The binder covered a patch of the target, a bacterial DUF4258 domain-containing protein, that ran from a short strand across a helix and the loop beyond it to the start of the next helix. This surface mixed exposed hydrophobic side chains with polar ones and included several lysines.

Target sequence: MTEVEKFLDDIRSAALKKIIYTQHALDEMNTVEEMISKNEIKQVIFKGEIVEDYPEDKRGHSCLMFGISDKNRPVHVVCSPKKEHLWIITTYIPSKDKWKYDFKTRK

The starting design was a 72-residue minibinder that met this surface with its second and third helices.

Starting sequence: VEYLFTDDELERLAEALKGSEEYDSFFQAMWLLRRARAYLENGDGDPEYYRKAYENTQEILEEFREDLLRAQ

Here is the predicted structure of the unmutated complex.
């Protein structure tokens, strides 16, 4: 099992126990243009992929995940797994100004 | 919009979560829910936005309640 596959397993295992949103993540989810649902978050976690790794994040080892939600749109989720829960640090609809058309590669 | 939470239920959930790692997350969700409802009841702002914000936040709060019930 690769380090990425193990970390993804850690993320998904933590999410199955409990998902907790930072105050920042909650605020971002309810922006006028995005309105990202908890179901879209879960779809990224369980069906998406890791596209950036942040092992030195001061909030704990975190990563950026990407997936296409059931609203047919790209969603980015920054998350960090803990023993008993997954922290959702932030989420947003990736901008074509900052991301290539695959939404996995920075411009 | 269907309002699934009373102030009494929110207070009970807050007490159950007091001191936990998820308390600040719950408190923010409760605040967002109450704000959206106040705007809808007062006719302030864009009703479509606040309806969506209320429903989105209510789904998160329902999950807090479900998680607490599973822990019993």
């Amino acid at each position: 099992m690769t380090e990425v596959e193990k970390f993804l397993d850690d993320i998904r295992s933590a999410a199955l126990k409990k998902i907790i949103y930072t105050q920042h993540a909650l605020d971002e989810m309810n922006t006028v243009e995005e309105m990202i649902s908890k179901n879209e978050i879960k779809q990224v976690i369980f069906k998406g992929e890791i596209v950036e790794d942040y092992p030195e994040d001061k909030r704990g080892h975190s990563c950026l995940m990407f997936g296409i939600s059931d609203k047919n749109r790209p969603v980015h989720v920054v998350c960090s797994p803990k023993k008993e829960h997954l922290w959702i640090i932030t989420t947003y609809i990736p901008s074509k100004d900052k991301w290539k058309y695959d939404f996995k590669t920075r411009k | 919009v269907e309002y699934l939470f009373t102030d009494d239920e929110l207070e009970r959930l807050a007490e159950a979560l007091k001191g936990s790692e998820e308390y600040d997350s719950f408190f923010q969700a409760m605040w967002l829910l109450r704000r959206a409802r106040a705007y809808l009841e007062n006719g302030d702002g864009d009703p479509e936005y606040y309806r969506k914000a209320y429903e989105n936040t209510q789904e998160i709060l329902e999950e807090f309640r479900e998680d607490l019930l599973r822990a019993q």

All structures and changes in binding were computed, not measured in the lab. Each trial introduced one or more mutations into the best design so far and was compared with it.

## Trial 1: S25G, Q28T, E63D

With S25G, Q28T and E63D, the binder was expected to bind far less tightly. In helix 2, glycine lost the serine's hydrogen bond to the backbone of target Y21. Threonine still lay against target Q23 and L26 but lost the hydrogen bond to D27. In helix 3, D63 paired with target K38 instead of K42. The lost hydrogen bonds and glycine's poor helix propensity were plausible causes. The starting design was retained.

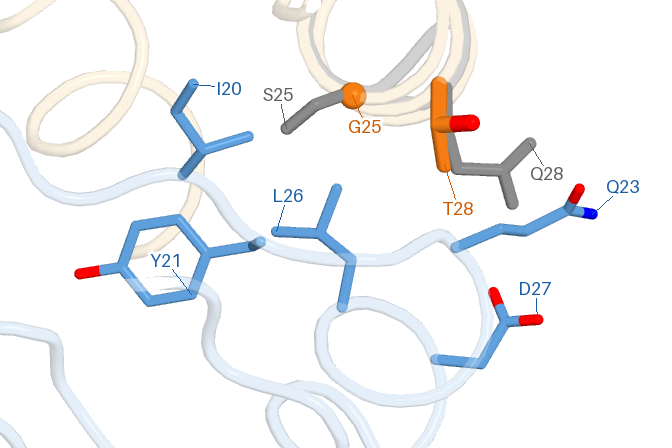
Q28T and S25G near target Y21, Q23, L26 and D27, with old side chains gray, new ones orange and target residues blue. Dashes in these pictures mark polar contacts in a single prediction; the text counts only contacts that most of the models share.

## Trial 2: D24P, A53R

After D24P and A53R, the predicted affinity was far lower. Binder D24 had only grazed target Q23, and binder A53 had grazed target N30 and M35. The variant could not be placed reliably and was dropped. Proline may have distorted helix 2, or arginine may have been too large for the alanine's space.

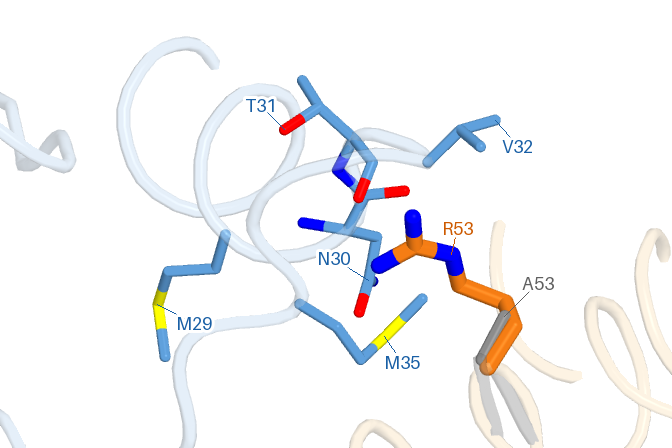
A53R near target N30 and M35, with the variant laid onto the earlier pose.

## Trial 3: E22P, S25F, N56Y

E22P, S25F and N56Y gave what was predicted to be a much worse binder, and none was kept. Binder E22 had paired with target K18, and binder S25 had bonded to the backbone of target Y21. In helix 3, N56 had rested on target M35 and hydrogen-bonded to N30 and the I36 backbone. No dependable pose emerged, perhaps because proline and two large rings could not reproduce these close polar contacts.

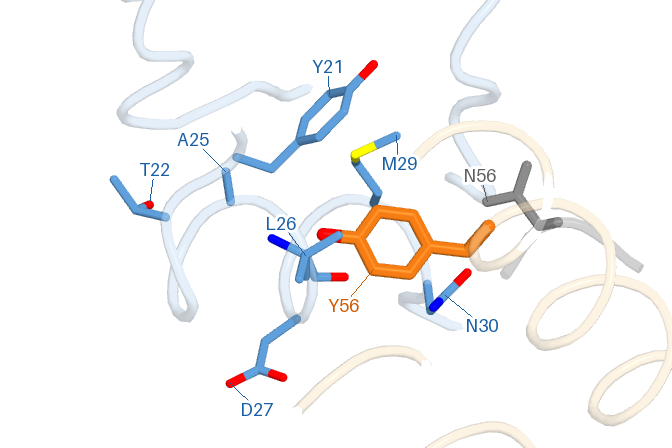
N56Y near target L26, M29 and N30, with the variant laid onto the earlier pose.

## Trial 4: E21T

There was reason to expect that E21T made binding neither stronger nor weaker. This binder loop residue only brushed target H85 and W87, and threonine added just a faint touch of I20. With little contact gained or lost, the starting design stayed in place.

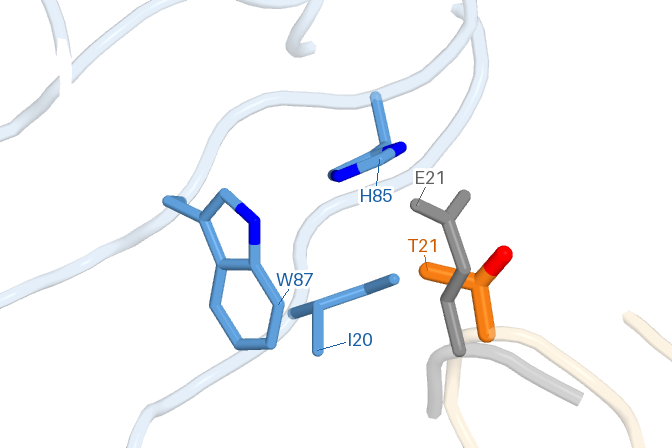
E21T beside target I20, H85 and W87.

## Trial 5: E59Q, E63D

With E59Q and E63D in helix 3, the binder was expected to bind more tightly. Glutamine lay against target K38, as glutamate had. Binder E63 had formed a salt bridge with target K42 alone, whereas the shorter aspartate paired with both K38 and K42. Binder D67 also came to rest on target K18. Engaging both lysines may have helped, although neither mutation was tested alone, and E63D had not rescued trial 1. This became the best design so far.

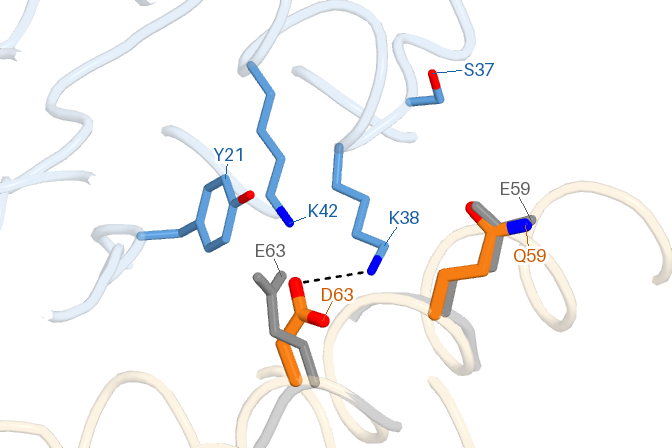
E63D and E59Q near target K38 and K42.

## Trial 6: K52F, A53K

After K52F and A53K in helix 3, the computed affinity was much lower. Phenylalanine extended the old contact with target M35 to I36 and S37, and the new lysine pressed against target N30. However, binder N56 and T57 both lost their hydrogen bonds to N30, and N56 moved from target M35 toward S37 and K38. The added bulk seemed to disturb this polar network, and both mutations were discarded.

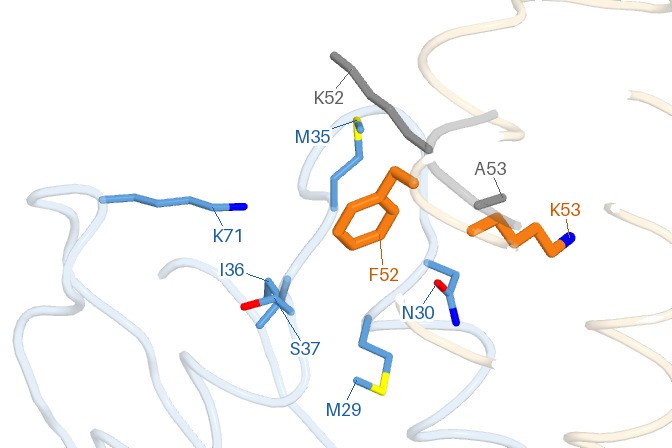
K52F and A53K near target N30, M35, I36 and S37.

## Trial 7: N56W

N56W alone yielded a far worse binder in the prediction and was not kept. The variant had no trustworthy placement on the target. Asparagine's compact amide can both donate and accept hydrogen bonds, and tryptophan probably could neither fit beside target M35 nor replace the bonds to N30 and I36.

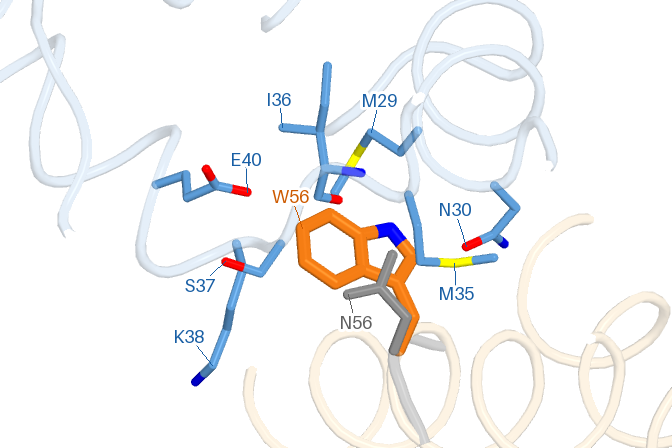
N56W near target N30, M35 and I36, with the variant laid onto the earlier pose.

## Trial 8: S25V

There was reason to expect that S25V made binding much weaker. The pose became uncertain, and serine was retained. Valine has no hydroxyl to offer the backbone of target Y21, and its branched side chain may have crowded that strand. A missing hydroxyl was also common to the glycine and phenylalanine variants.

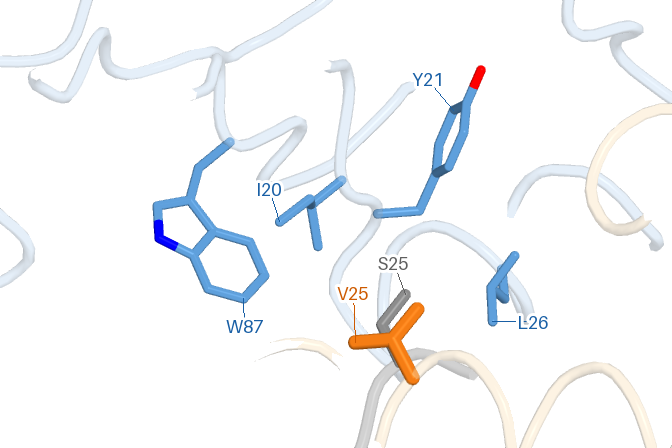
S25V near target I20, Y21 and L26.

## Trial 9: Q28R

With Q28R, the binder was expected to bind more tightly. Arginine preserved the packing of helix 2 against target Q23 and L26 and turned the hydrogen bond with D27 into a salt bridge. Its long stem and charged tip seemed to suit a hydrophobic patch beside an acid. Although binder D67 lost contact with target K18, this became the best design so far.

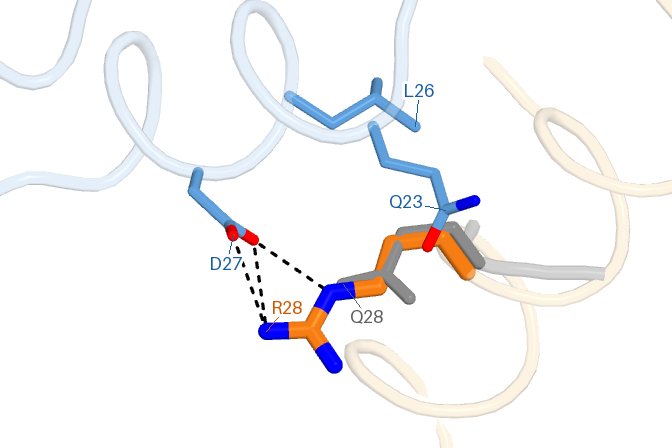
Q28R beside target Q23, L26 and D27.

## Trial 10: E21Y, D24E

After E21Y and D24E, the predicted affinity was about the same. Tyrosine settled against target H85, which glutamate had only brushed, while binder position 24 still scarcely reached target Q23. Binder D67 regained its contact with target K18. The extra packing apparently added little, and neither mutation was kept.

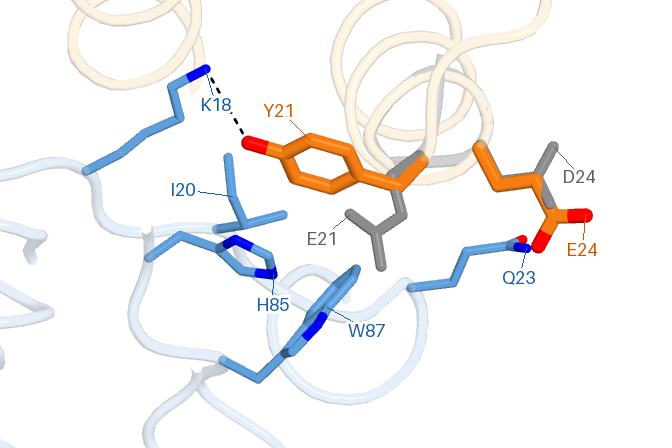
E21Y and D24E near target I20, Q23, H85 and W87.

## Trial 11: E21L, R28Y

E21L and R28Y together were predicted to be a roughly neutral change and were not carried forward. Leucine gained packing against target I20 and H85. Tyrosine lay along target Q23, L26 and D27 and replaced the salt bridge with a hydrogen bond, while binder L32 lost contact with L26. Either tyrosine was a fair substitute for arginine, or gains elsewhere offset its cost.

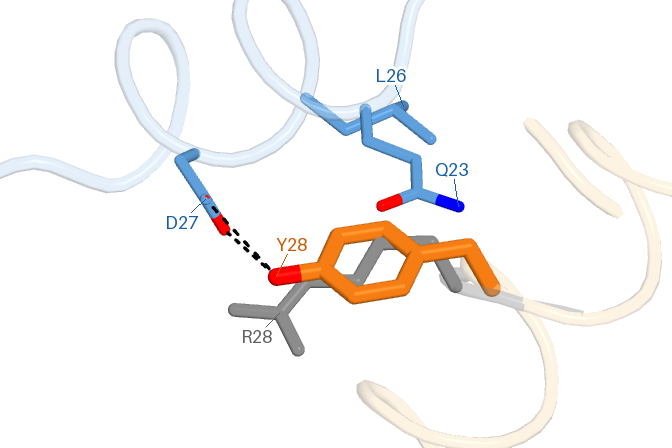
R28Y beside target Q23, L26 and D27.

## Trial 12: D46N

There was reason to expect that D46N left binding about as strong. Neither side chain made lasting contact with the target from this binder loop, so the charge presumably mattered little. Aspartate stayed.

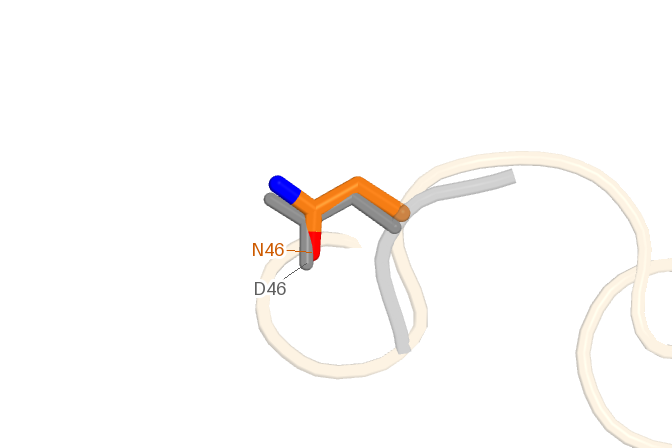
D46N, with no target residue close enough to be drawn.

## Trial 13: G19K, A38S, Y49H

With G19K, A38S and Y49H, the binder was expected to bind less tightly. Binder positions 19, in a loop, and 38, in helix 2, had no steady target contact before or after. In helix 3, Y49 had covered target V32 and M35 and hydrogen-bonded to the N30 backbone, but histidine kept only the V32 contact. Its shorter reach was the likeliest cause, though the other mutations could have affected the fold. All three were dropped.

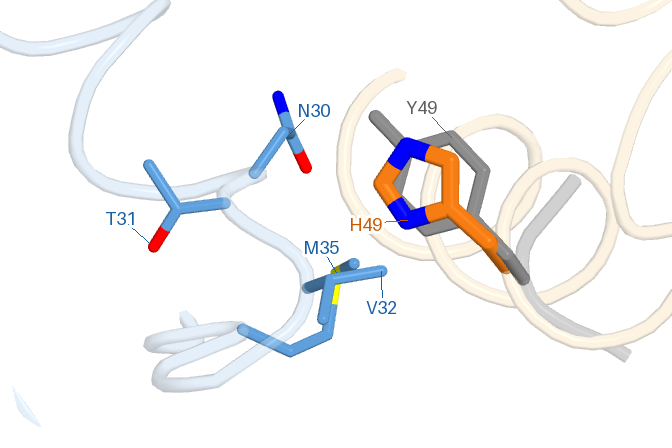
Y49H near target N30, V32 and M35.

## Trial 14: E22L, N56D

After E22L and N56D, the modelled affinity was far lower. No reliable pose was found, and the pair was discarded. Leucine could not replace the salt bridge to target K18. Aspartate is close to asparagine in size but is charged and lacks its hydrogen-bond donor, which may have undone the bonds to target N30 and I36. Either mutation could have been responsible.

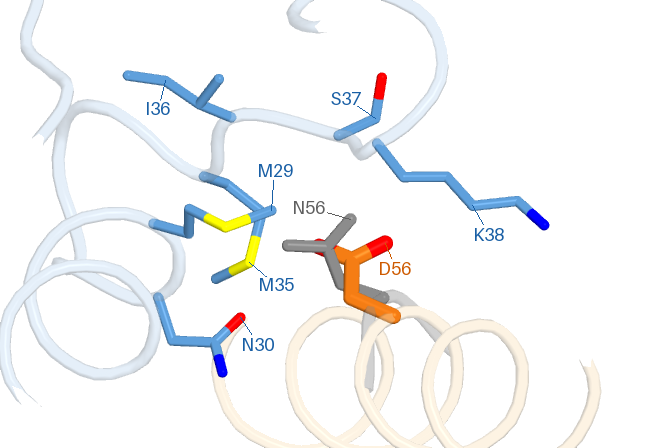
N56D near target N30, M35 and I36, with the variant laid onto the earlier pose.

## Trial 15: A29L, A53V, T57V

A29L, A53V and T57V produced a better binder in the prediction. Where the alanines had hardly reached the target, leucine in helix 2 now met target L26, and V53 in helix 3 met target N30. Binder V57 gave up threonine's hydrogen bond to N30. Elsewhere, binder L32 and I60 lost contact with L26, while binder F64 packed against target K18 and D67 formed a salt bridge with it. Modest hydrophobic filling appeared to outweigh the losses, though no single mutation could be credited. This became the best design so far.

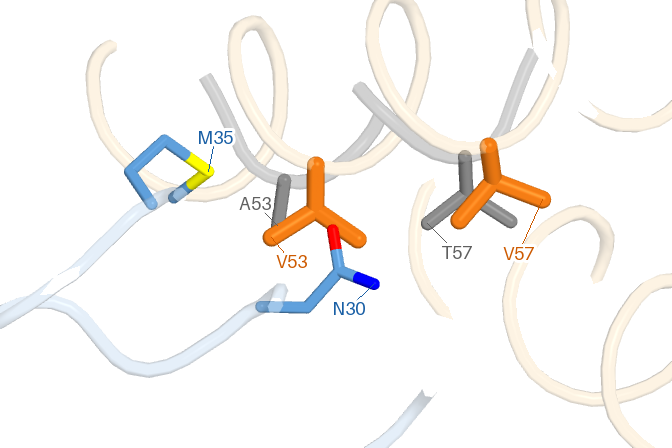
A53V and T57V beside target N30 and M35.

## Trial 16: F64Y, D67N

There was reason to expect that F64Y and D67N in helix 3 made binding neither stronger nor weaker. The ring moved from target K18 to I20 and Y21 and gained a hydrogen bond to the Y21 backbone. Asparagine still touched K18 but could not form the salt bridge. Gains and losses may have cancelled, and neither mutation was kept.

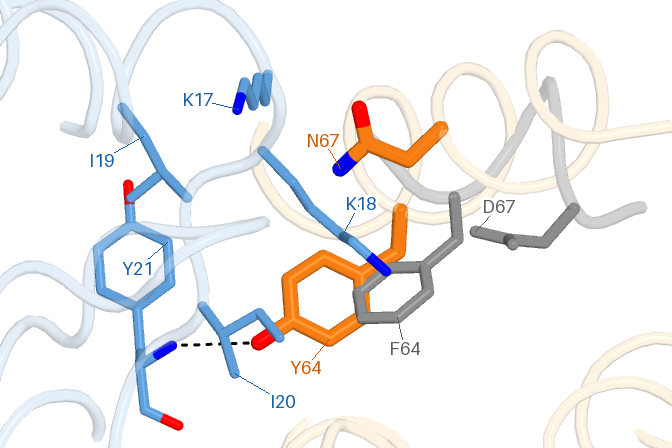
F64Y and D67N near target K18, I20 and Y21.

## Trial 17: N56I

With N56I, the binder was expected to bind far less tightly. Its pose shifted, and isoleucine made no steady contact in place of those with target N30, M35 and I36. As with tryptophan, a hydrophobic side chain apparently could not stand in for the amide, so asparagine stayed.

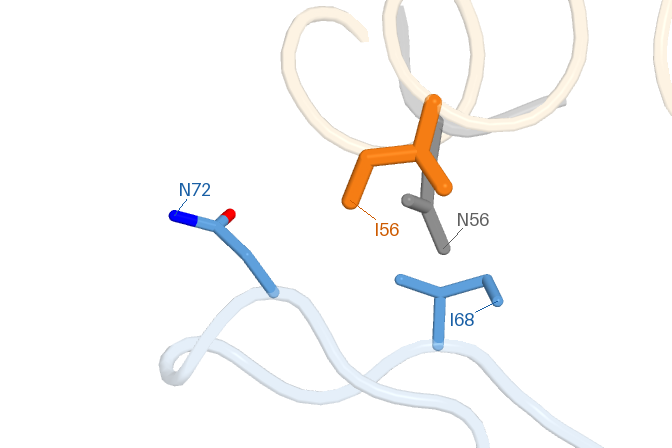
N56I near target I68 and N72, with the old binder laid onto the new pose.

## What the predictions favored

The best design overall came from trial 15 and carried Q28R, A29L, A53V, T57V, E59Q and E63D. It was predicted to bind far better than the start, with a confidently modelled interface.

Final sequence: VEYLFTDDELERLAEALKGSEEYDSFFRLMWLLRRARAYLENGDGDPEYYRKVYENVQQILEDFREDLLRAQ

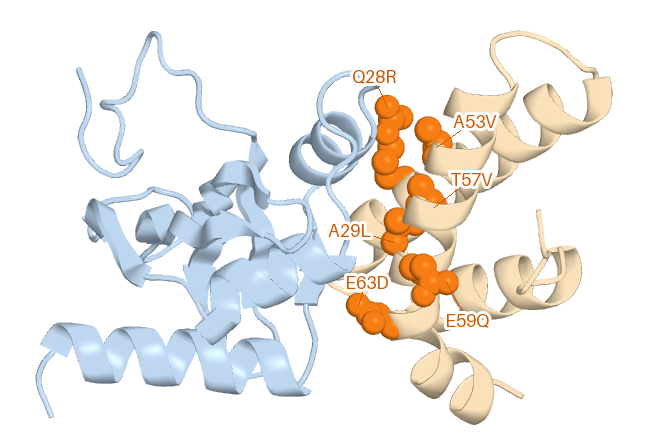
The final complex, with the target pale blue, the binder pale orange and side chains that differ from the start as orange spheres.

The predictions most clearly favored two small polar binder residues that bonded to the target's backbone: S25 at target Y21, and N56 at target I36, with a further bond to N30. Every variant that replaced either fared far worse, including single mutations at both positions. A single mutation also supported arginine at binder position 28, lying across target Q23 and L26 to reach D27.

Evidence from combined mutations was less direct. It favored binder Y49 over target V32 and M35, moderate hydrophobic side chains at binder positions 29, 53 and 57 around target L26 and N30, and acids facing the lysines: binder E22 at target K18, and binder D63, alongside neutral Q59, at target K38. Binder loop positions 21 and 46 seemed tolerant. The predictions argued against proline in helix 2, long basic side chains at position 53 and, above all, trading the hydrogen bonds of S25 or N56 for hydrophobic bulk.